The target is the bacterial ribonuclease VapC: MRLWILDTDTLSLFLHGEPNVCQRVSRVVPDELAVAIITVEEVLTGWYAEVRRARRDEQLVRAYAALQQAVEFFRFVRILPFNQDAVRRYHELRRQHRRVGTNDLRIAAIAMEHLGIVVTRNEGDFGVVEGLVTEDWSTLSE

The starting binder is a nanobody, numbered sequentially along its chain: QVQLVESGGGLVQAEGSLRLSCLVSGDMSNALFAGWYRQAPGKQREFVARILNSGSEAYADSVRGRFTISKDNSKKTLYLQMGSLQPEDTAVYYCRLLDRGDYWGQGTQVTVSS

This is the structural model for those sequences.
């Protein structure tokens, strides 16, 4: 079974209704969609920060609504763990790719342990990882 | 098991309006999203609109501003209000409910004459 692992940026595009991402989601069944726990952390951290920065009631309402939407989304997709197998692979990748960000390498490690496809717009960081398959769902595909 | 039944399609003149309905035979209040798709002859099925459980709406660029998606959980019905219809909107329209399962209706034909 193919497994598509959405990165934070792609998930944000889906939740904001970007048409190409929404079209591509129509081609997969729920069991084929996942996020790494790293993506969950990044999304929640971002909205926690927005709640703390809110100065007006409308900003606070918007921040909590987005947080609620993210939590509800995570109930319906697979969340892939950063376990001991992923840790070992992460350390291997880190030695090879010192310039790639820590979170991107953790996501790559998880993806490789599941033979998954990372859905991302960040080809620069993920594309250097040998053996990792990536797709960009924000562009038109024929 | 969830079953979806579309209705409201038909023949309409350009610039006209139609309202599609999708009756859901199960609980739709916990679905990840509910949406509408369409397929013209010889083309791939394409995204039209979807609504998340939060109420967040998304539209294809080709229908933005002309179509409105909504749902009524008490009536177990998903709606698509279509305005300013053009011949290019001619297609079979399908509703979709995505939760732990992926459910599709059988479709309803919309034909827009010029």
């Amino acid at each position: 079974m193919r497994l598509w692992i959405l990165d934070t940026d792609t998930l944000s595009l889906f939740l904001h209704g970007e048409p190409n991402v929404c079209q591509r989601v129509s081609r997969v069944v729920p069991d084929e969609l996942a996020v790494a726990i790293i993506t969950v952390e990044e999304v929640l951290t971002g909205w926690y920060a927005e709640v703390r920065r809110a100065r007006r009631d409308e900003q606070l309402v918007r921040a909590y609504a987005a947080l609620q939407q993210a939590v509800e989304f995570f109930r319906f997709v697979r969340i892939l763990p950063f376990n001991q197998d992923a840790v070992r692979r992460y350390h291997e990748l880190r030695r090879q790719h010192r310039r790639v960000g820590t979170n991107d390498l953790r996501i790559a490690a998880i993806a490789m342990e599941h033979l998954g496809i990372v859905v991302t717009r960040n080809e620069g960081d993920f594309g250097v990882v040998e053996g990792l398959v990536t797709e960009d769902w924000s562009t038109l595909s024929e | 098991q969830v079953q979806l039944v579309e209705s409201g399609g038909g023949l309409v003149q350009a610039e006209g309006s139609l309202r599609l309905s999708c009756l859901v035979s199960g609980d739709m209040s916990n679905a990840l999203f509910a949406g509408w798709y369409r397929q013209a002859p010889g083309k791939q099925r394409e995204f039209v609109a979807r609504i998340l459980n939060s109420g967040s709406e998304a539209y294809a660029d080709s229908v933005r501003g002309r179509f409105t998606i909504s749902k009524d959980n008490s009536k177990k019905t998903l709606y698509l209000q279509m305005g300013s219809l053009q011949p290019e909107d001619t297609a079979v329209y399908y509703c979709r409910l995505l939760d732990r399962g992926d459910y599709w209706g059988q479709g309803t034909q919309v034909t827009v004459s010029s």

Every structure and effect described here is a prediction, and none rests on a binding measurement.

## Round 1: Phe33Val and Arg96Ser

Phe33Val in the binder's CDR1 loop and Arg96Ser in CDR3 together lower predicted affinity. Each replaces a large side chain with a small one, but neither the starting design nor the variant has a reliable placement on the target, so contacts cannot explain the result. The starting design remains the template, the best design so far and the one that receives the next edits.

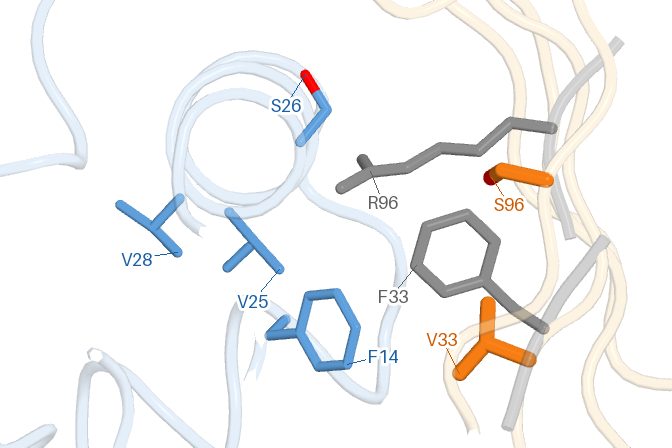
Arg96Ser and Phe33Val near target Phe14, Val25, Ser26 and Val28, with old side chains in gray, new ones in orange and target residues in blue. Here and below, any dashes link polar atoms that lie close in one sampled model; only those that persist from model to model count as bonds in the text.

## Round 2: Phe33Leu and Asn53Arg

Pairing Phe33Leu with Asn53Arg in CDR2 is predicted to be harmful. The binder gives up an aromatic ring and gains a positive charge, and its position on the target stays uncertain. Neither edit is kept.

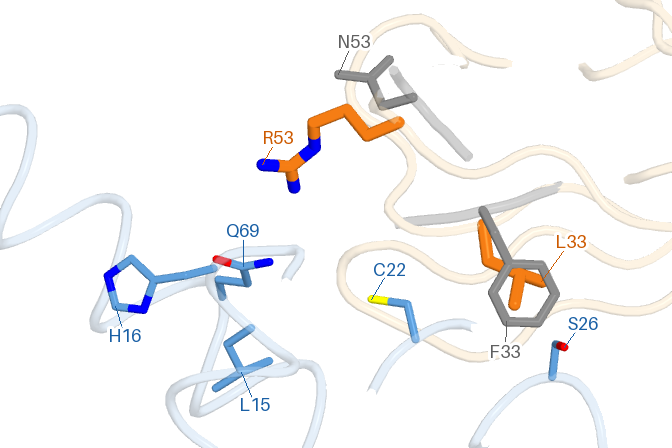
Phe33Leu and Asn53Arg near target Leu15, His16, Cys22, Ser26 and Gln69, with the old binder overlaid on the new pose.

## Round 3: Asn53Tyr and Arg96Phe

With Asn53Tyr and Arg96Phe, predicted affinity falls. Aromatic rings replace polar side chains in CDR2 and CDR3, but no dependable interface emerges from which to read a cause. The template is unchanged.

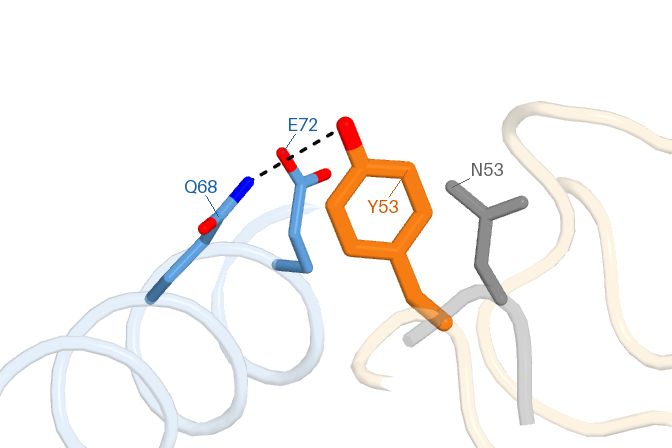
Asn53Tyr beside target Gln68 and Glu72.

## Round 4: Asn53Tyr and Arg100Ile

Asn53Tyr combined with Arg100Ile in CDR3 is computed to be unfavorable. The second edit trades a charged side chain for a branched hydrocarbon. The binding geometry is still unresolved, so the loss has no structural explanation, and the pair is dropped.

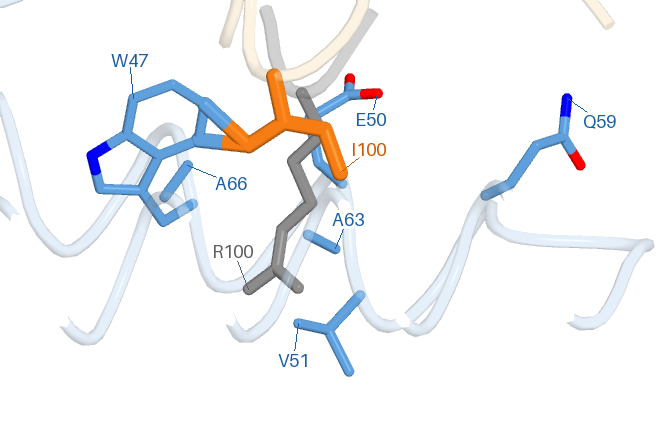
Arg100Ile near target Trp47, Glu50, Val51 and Gln59, with the old binder overlaid on the new pose.

## Round 5: Leu32Phe and Asp99Gly

Leu32Phe in CDR1 and Asp99Gly in CDR3 raise predicted affinity sharply. The binder now takes a well-defined position, with its Phe32 against target Phe14, Phe73 and Phe76, an aromatic cluster well suited to another ring. Binder Gly99 only grazes target Pro30 and Phe76, although removing the aspartate may spare a charge from lying beside these nonpolar residues. The credit cannot be divided here, and both edits enter the template.

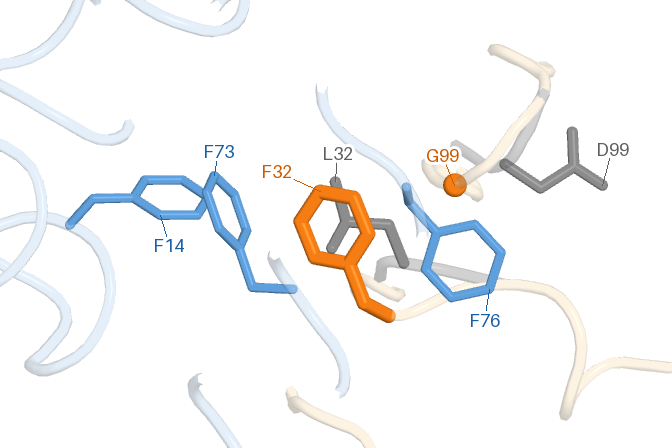
Leu32Phe and Asp99Gly with target Phe14, Phe73 and Phe76.

## Round 6: Arg50Tyr and Gly101Phe

The combination of Arg50Tyr in CDR2 and Gly101Phe in CDR3 is predicted to be damaging. Binder Arg50 hydrogen-bonds to the backbone of target Phe14 and Leu15, whereas the tyrosine bonds to the backbone of target Gly17 and rests against Gly17 and Cys22. The binder's framework also loses contacts with target Pro19, Cys22 and Gln23 while gaining others at Ser26. The new Phe101, like the glycine, scarcely reaches target Pro30 and seems to offer little in return. The template stands.

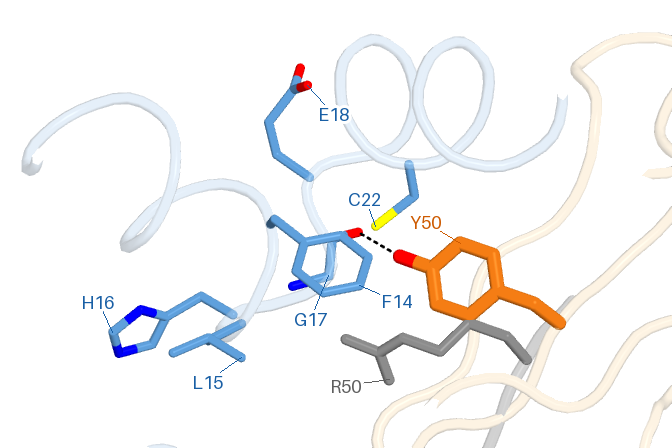
Arg50Tyr with target Phe14, Leu15, Gly17 and Cys22.

## Round 7: Asn30His and Phe32Leu

When Asn30His accompanies the reversion Phe32Leu in CDR1, predicted affinity decreases. Binder residue 30 only brushes target Phe76 in either form. Leu32 lies against target Glu72, Phe73 and Phe76 but misses Phe14, which suggests that the ring fills the cluster better. Binder Arg96 and Arg100 also lose hydrogen bonds to the target backbone.

A defined pose survives with leucine, hinting that Asp99Gly contributes to the gain in round 5. The template keeps Asn30 and Phe32.

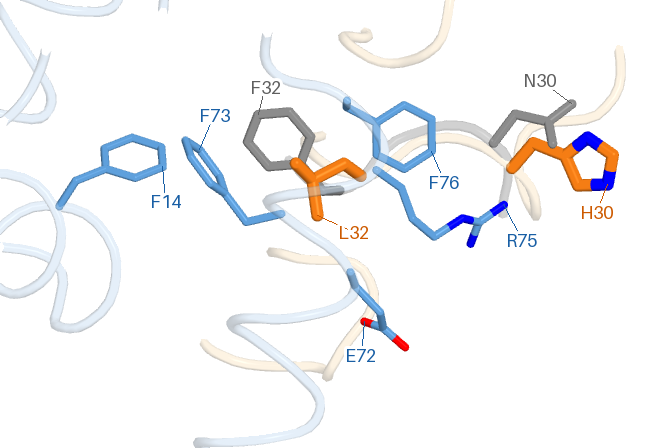
Phe32Leu and Asn30His with target Phe14, Glu72, Phe73, Arg75 and Phe76.

## Round 8: Arg96Ser

Arg96Ser on its own makes predicted affinity fall steeply. In the template, this CDR3 arginine lies against target Ser26 and hydrogen-bonds to the backbone of Val25 and Val28. With serine, the binder can no longer be placed with confidence. Arginine carries hydrogen-bond donors at the end of a long chain, and serine is probably too short to reach the same carbonyl oxygens. Arg96 stays.

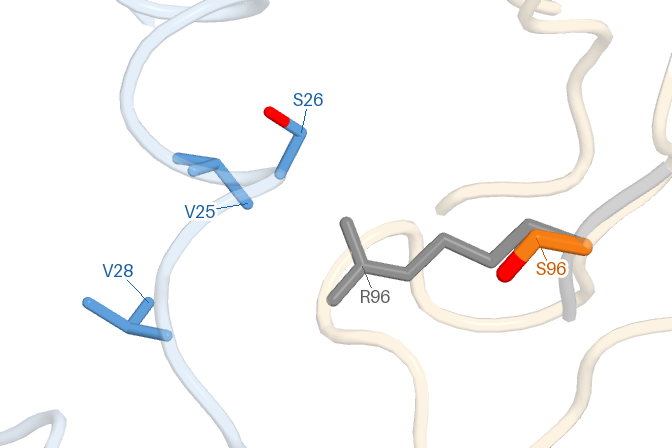
Arg96Ser near target Val25, Ser26 and Val28, with the variant overlaid on the earlier design's pose.

## Round 9: Ser56Met and Asp102Ile

Ser56Met in CDR2 and Asp102Ile in CDR3 are jointly computed to be unfavorable. The serine skims target Leu15 and Gln69, while the methionine settles against His16. At binder position 102, isoleucine meets target Pro30 just as aspartate does. These contacts do not explain the loss, and neither edit is carried forward.

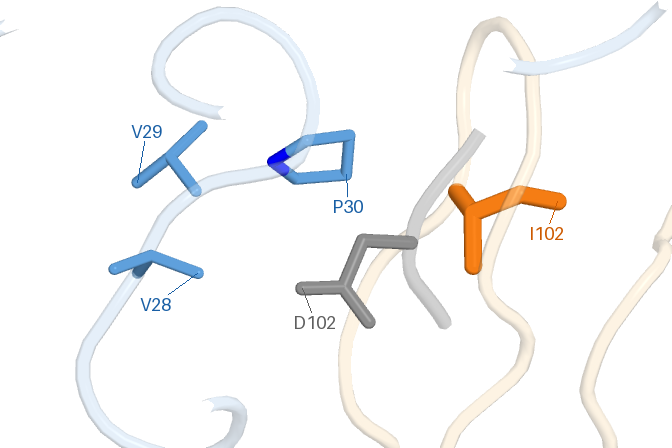
Asp102Ile beside target Val28, Val29 and Pro30.

## Round 10: Arg50Phe

The single CDR2 edit Arg50Phe is predicted to be harmful. The ring touches target Cys22 but cannot replace the arginine's hydrogen bonds to the backbone of target Phe14 and Leu15. The framework contacts shift toward target Ser26 as they do with tyrosine in round 6. Since both aromatic residues bring the same rearrangement, Arg50 probably helps to hold this side of the binder in register, and the template retains it.

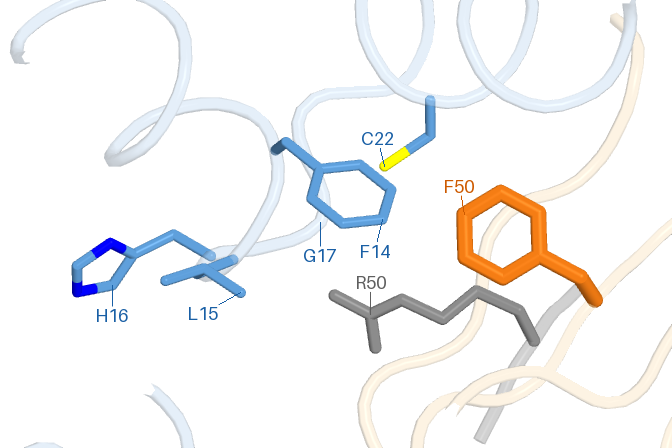
Arg50Phe with target Phe14, Leu15, His16, Gly17 and Cys22.

## Round 11: Leu98Trp

With Leu98Trp in CDR3, predicted affinity increases greatly. Leucine contacts only target Pro30, whereas tryptophan spreads across target Val29, Pro30, Leu33 and Phe73 and hydrogen-bonds to the backbone of Val28. An indole offers a broad nonpolar face and an NH donor, which plausibly suits a hydrophobic patch with an accessible carbonyl at its edge.

Binder Phe32 and Phe33 also extend their contacts, while Arg45, Phe47 and Leu52 give up some of theirs. This variant becomes the template.

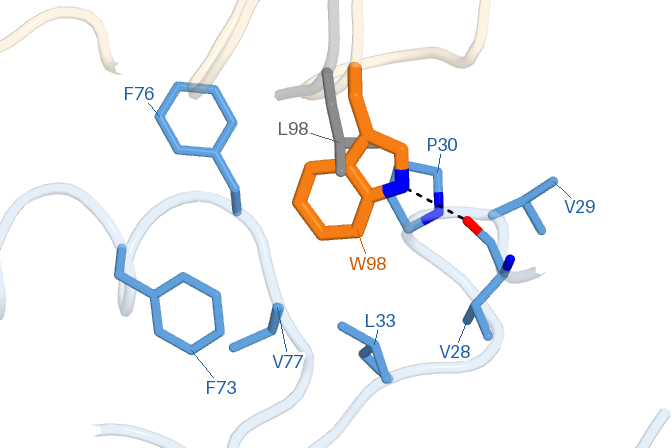
Leu98Trp among target Val28, Val29, Pro30, Leu33 and Phe73.

## Round 12: Ala31Val

Ala31Val in CDR1 is predicted to be tolerated, with no clear gain or loss. Alanine and valine both make only glancing contact with target Phe76, so the added methyl groups apparently find little to cover. The template keeps alanine.

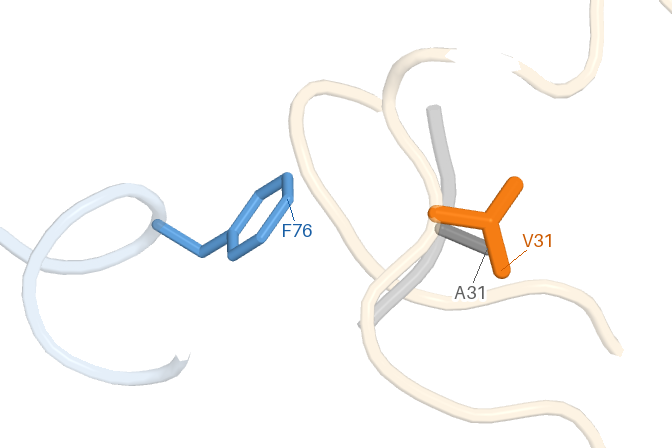
Ala31Val beside target Phe76.

## Round 13: Arg100Asn and Asp102Tyr

Together, the CDR3 edits Arg100Asn and Asp102Tyr are computed to be strongly unfavorable. In the template, Arg100 leans on target Phe76, and Asp102 on target Val29 and Pro30. The variant docks differently: its Asn100 has no lasting partner, and its Tyr102 occupies target Phe14, Phe73 and Phe76. The new ring may be competing with binder Phe32 for that cluster, although the effects of the edits cannot be separated. Both are discarded.

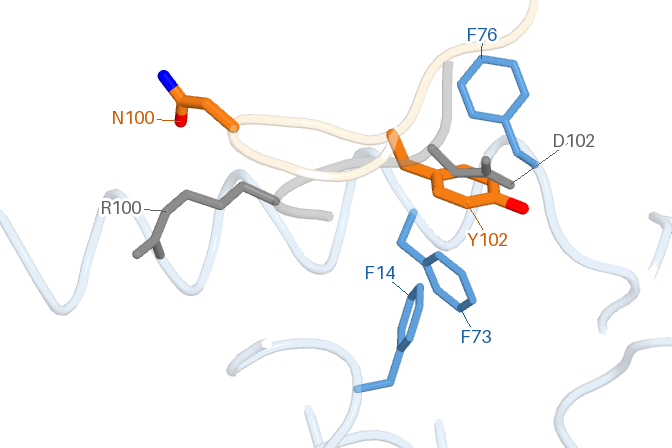
Asp102Tyr and Arg100Asn near target Phe14, Phe73 and Phe76, with the old binder overlaid on the new pose.

## Round 14: Leu52Phe and Gly99Tyr

Leu52Phe in CDR2 with Gly99Tyr in CDR3 is predicted to be severely damaging. The template's Leu52 rests on target Gln69, and its Gly99 lies just within reach of target Pro30 and Phe76. The variant has no trustworthy pose. Crowding by one or both rings is a possible cause, as is the loss of glycine's backbone flexibility. The template is left as it is.

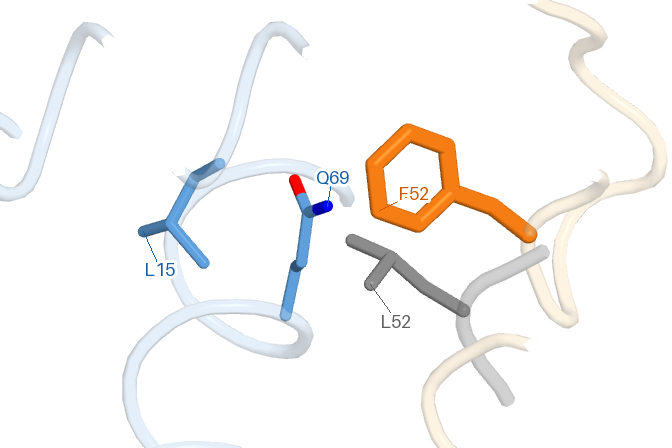
Leu52Phe with target Leu15 and Gln69.

## Round 15: Ser56Pro

Ser56Pro in CDR2 leaves predicted affinity about level. Serine lightly touches target Leu15 and Gln69, and proline keeps only the faint contact with Gln69. Nearby, binder Ser54 loses its hydrogen bond to target Gln69 at no evident cost, so that bond may be worth little. The edit is not adopted.

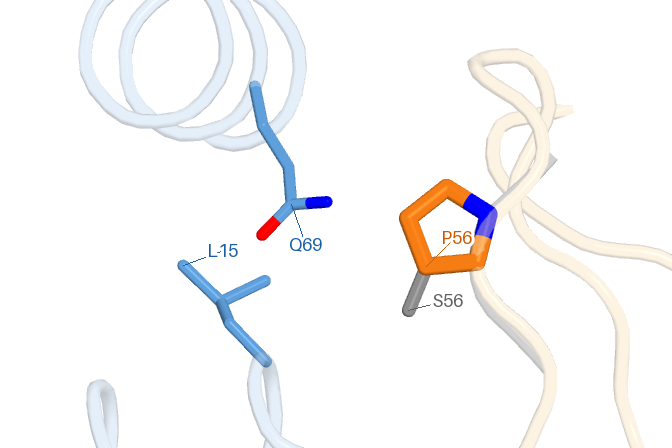
Ser56Pro near target Leu15 and Gln69.

## Round 16: Arg50Tyr and Arg96Phe

After Arg50Tyr and Arg96Phe, predicted affinity decreases sharply. The rings lie against target Cys22 and Ser26, respectively, but the arginines' hydrogen bonds to the backbone of target Phe14, Leu15, Ser26 and Val28 are gone. Framework bonds to target Gln23 and Arg27 disappear too, and new bonds to Ser26 and Glu72 evidently do not compensate. Nonpolar contact seems a poor substitute for backbone recognition at these positions, and both arginines remain in the template.

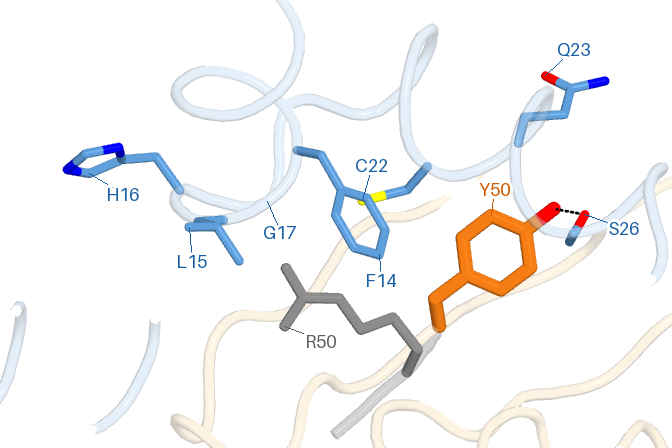
Arg50Tyr with target Phe14, Leu15, Cys22, Gln23 and Ser26.

## Round 17: Ser54Leu and Glu57Ile

The CDR2 pair Ser54Leu and Glu57Ile is predicted to be advantageous. Leucine gives up the serine's hydrogen bond to target Gln69 and lies along Gln68, Gln69 and Glu72, helix residues whose methylene groups can support a nonpolar neighbor. Target Gln69 gains a hydrogen bond from binder Asn53 and a contact with Phe32, and the backbone of binder Arg45 bonds again to target Gln23.

Binder residue 57 has no persistent contact before or after. The leucine is thus the likelier contributor, but removing the glutamate's charge could also matter. Both edits join the template.

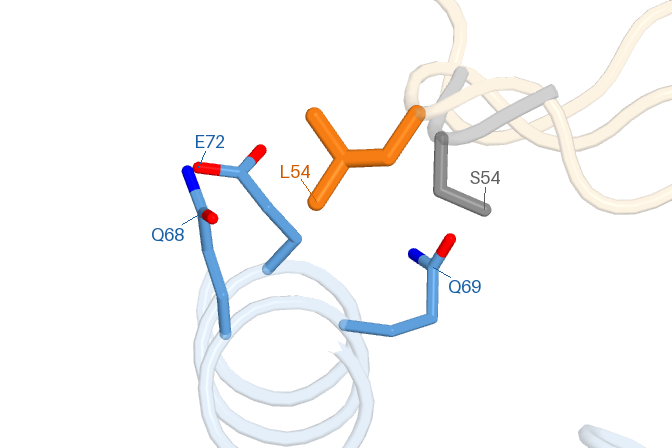
Ser54Leu beside target Gln68, Gln69 and Glu72.

## Round 18: Arg100His

Arg100His in CDR3 is predicted to be harmless, though of no clear benefit. Histidine keeps the contact with target Phe76 and ends the close approach of like charges between binder Arg100 and target Arg75. That repulsion may be weak, or its relief may be offset in a way the contacts do not show. The template keeps arginine.

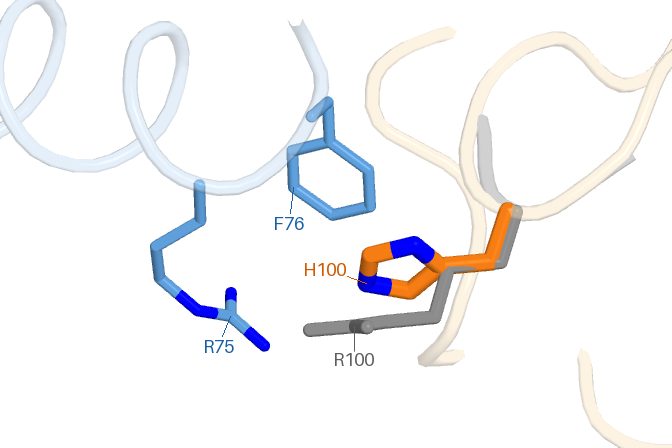
Arg100His with target Arg75 and Phe76.

## What the target wants from a binder

The best design overall comes from round 17. It carries Leu32Phe, Ser54Leu, Glu57Ile, Leu98Trp and Asp99Gly, has a confidently modelled interface, and far exceeds the starting design in predicted affinity.

Its sequence is: QVQLVESGGGLVQAEGSLRLSCLVSGDMSNAFFAGWYRQAPGKQREFVARILNLGSIAYADSVRGRFTISKDNSKKTLYLQMGSLQPEDTAVYYCRLWGRGDYWGQGTQVTVSS

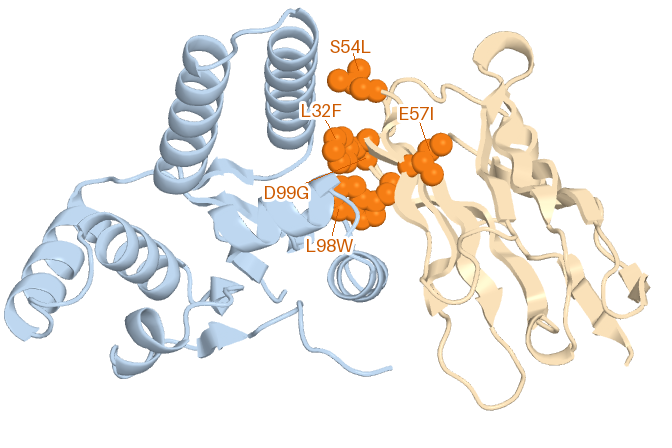
The whole final complex, with the target in pale blue, the binder in pale orange and the side chains that differ from the start as orange spheres.

The predictions favor aromatic side chains at binder positions 32 and 98. Phe32 meets the cluster of target Phe14, Phe73 and Phe76, supported by binder Phe33 on target Phe14 and Val25. Trp98, the only gain traced to a single edit, covers target Val29, Pro30 and Leu33 and bonds to the backbone of Val28.

They also favor long hydrogen-bond donors that reach the target's main chain: binder Arg50 for target Phe14 and Leu15, and binder Arg96 for target Ser26 and Val28. Along the target helix bearing Gln68, Gln69 and Glu72, the preferred design combines nonpolar contact from Leu52 and Leu54 with hydrogen bonds from Asn53. Its framework residues Tyr37, Gln44, Arg45 and Phe47 extend the interface over target Cys22, Gln23, Ser26 and Arg27. Glycine appears to suit binder position 99, although that position is never edited alone.

The predictions argue against shortening Arg96 to serine or replacing either anchoring arginine with a ring. With less certainty, because the edits come in pairs, they also disfavor a smaller side chain at position 32 and added aromatic bulk at 52, 99, 101 or 102. Val31, Pro56 and His100 are each predicted to be tolerated without gain. On this target, a larger side chain seems to help where it covers additional surface while leaving the arginines' backbone hydrogen bonds in place.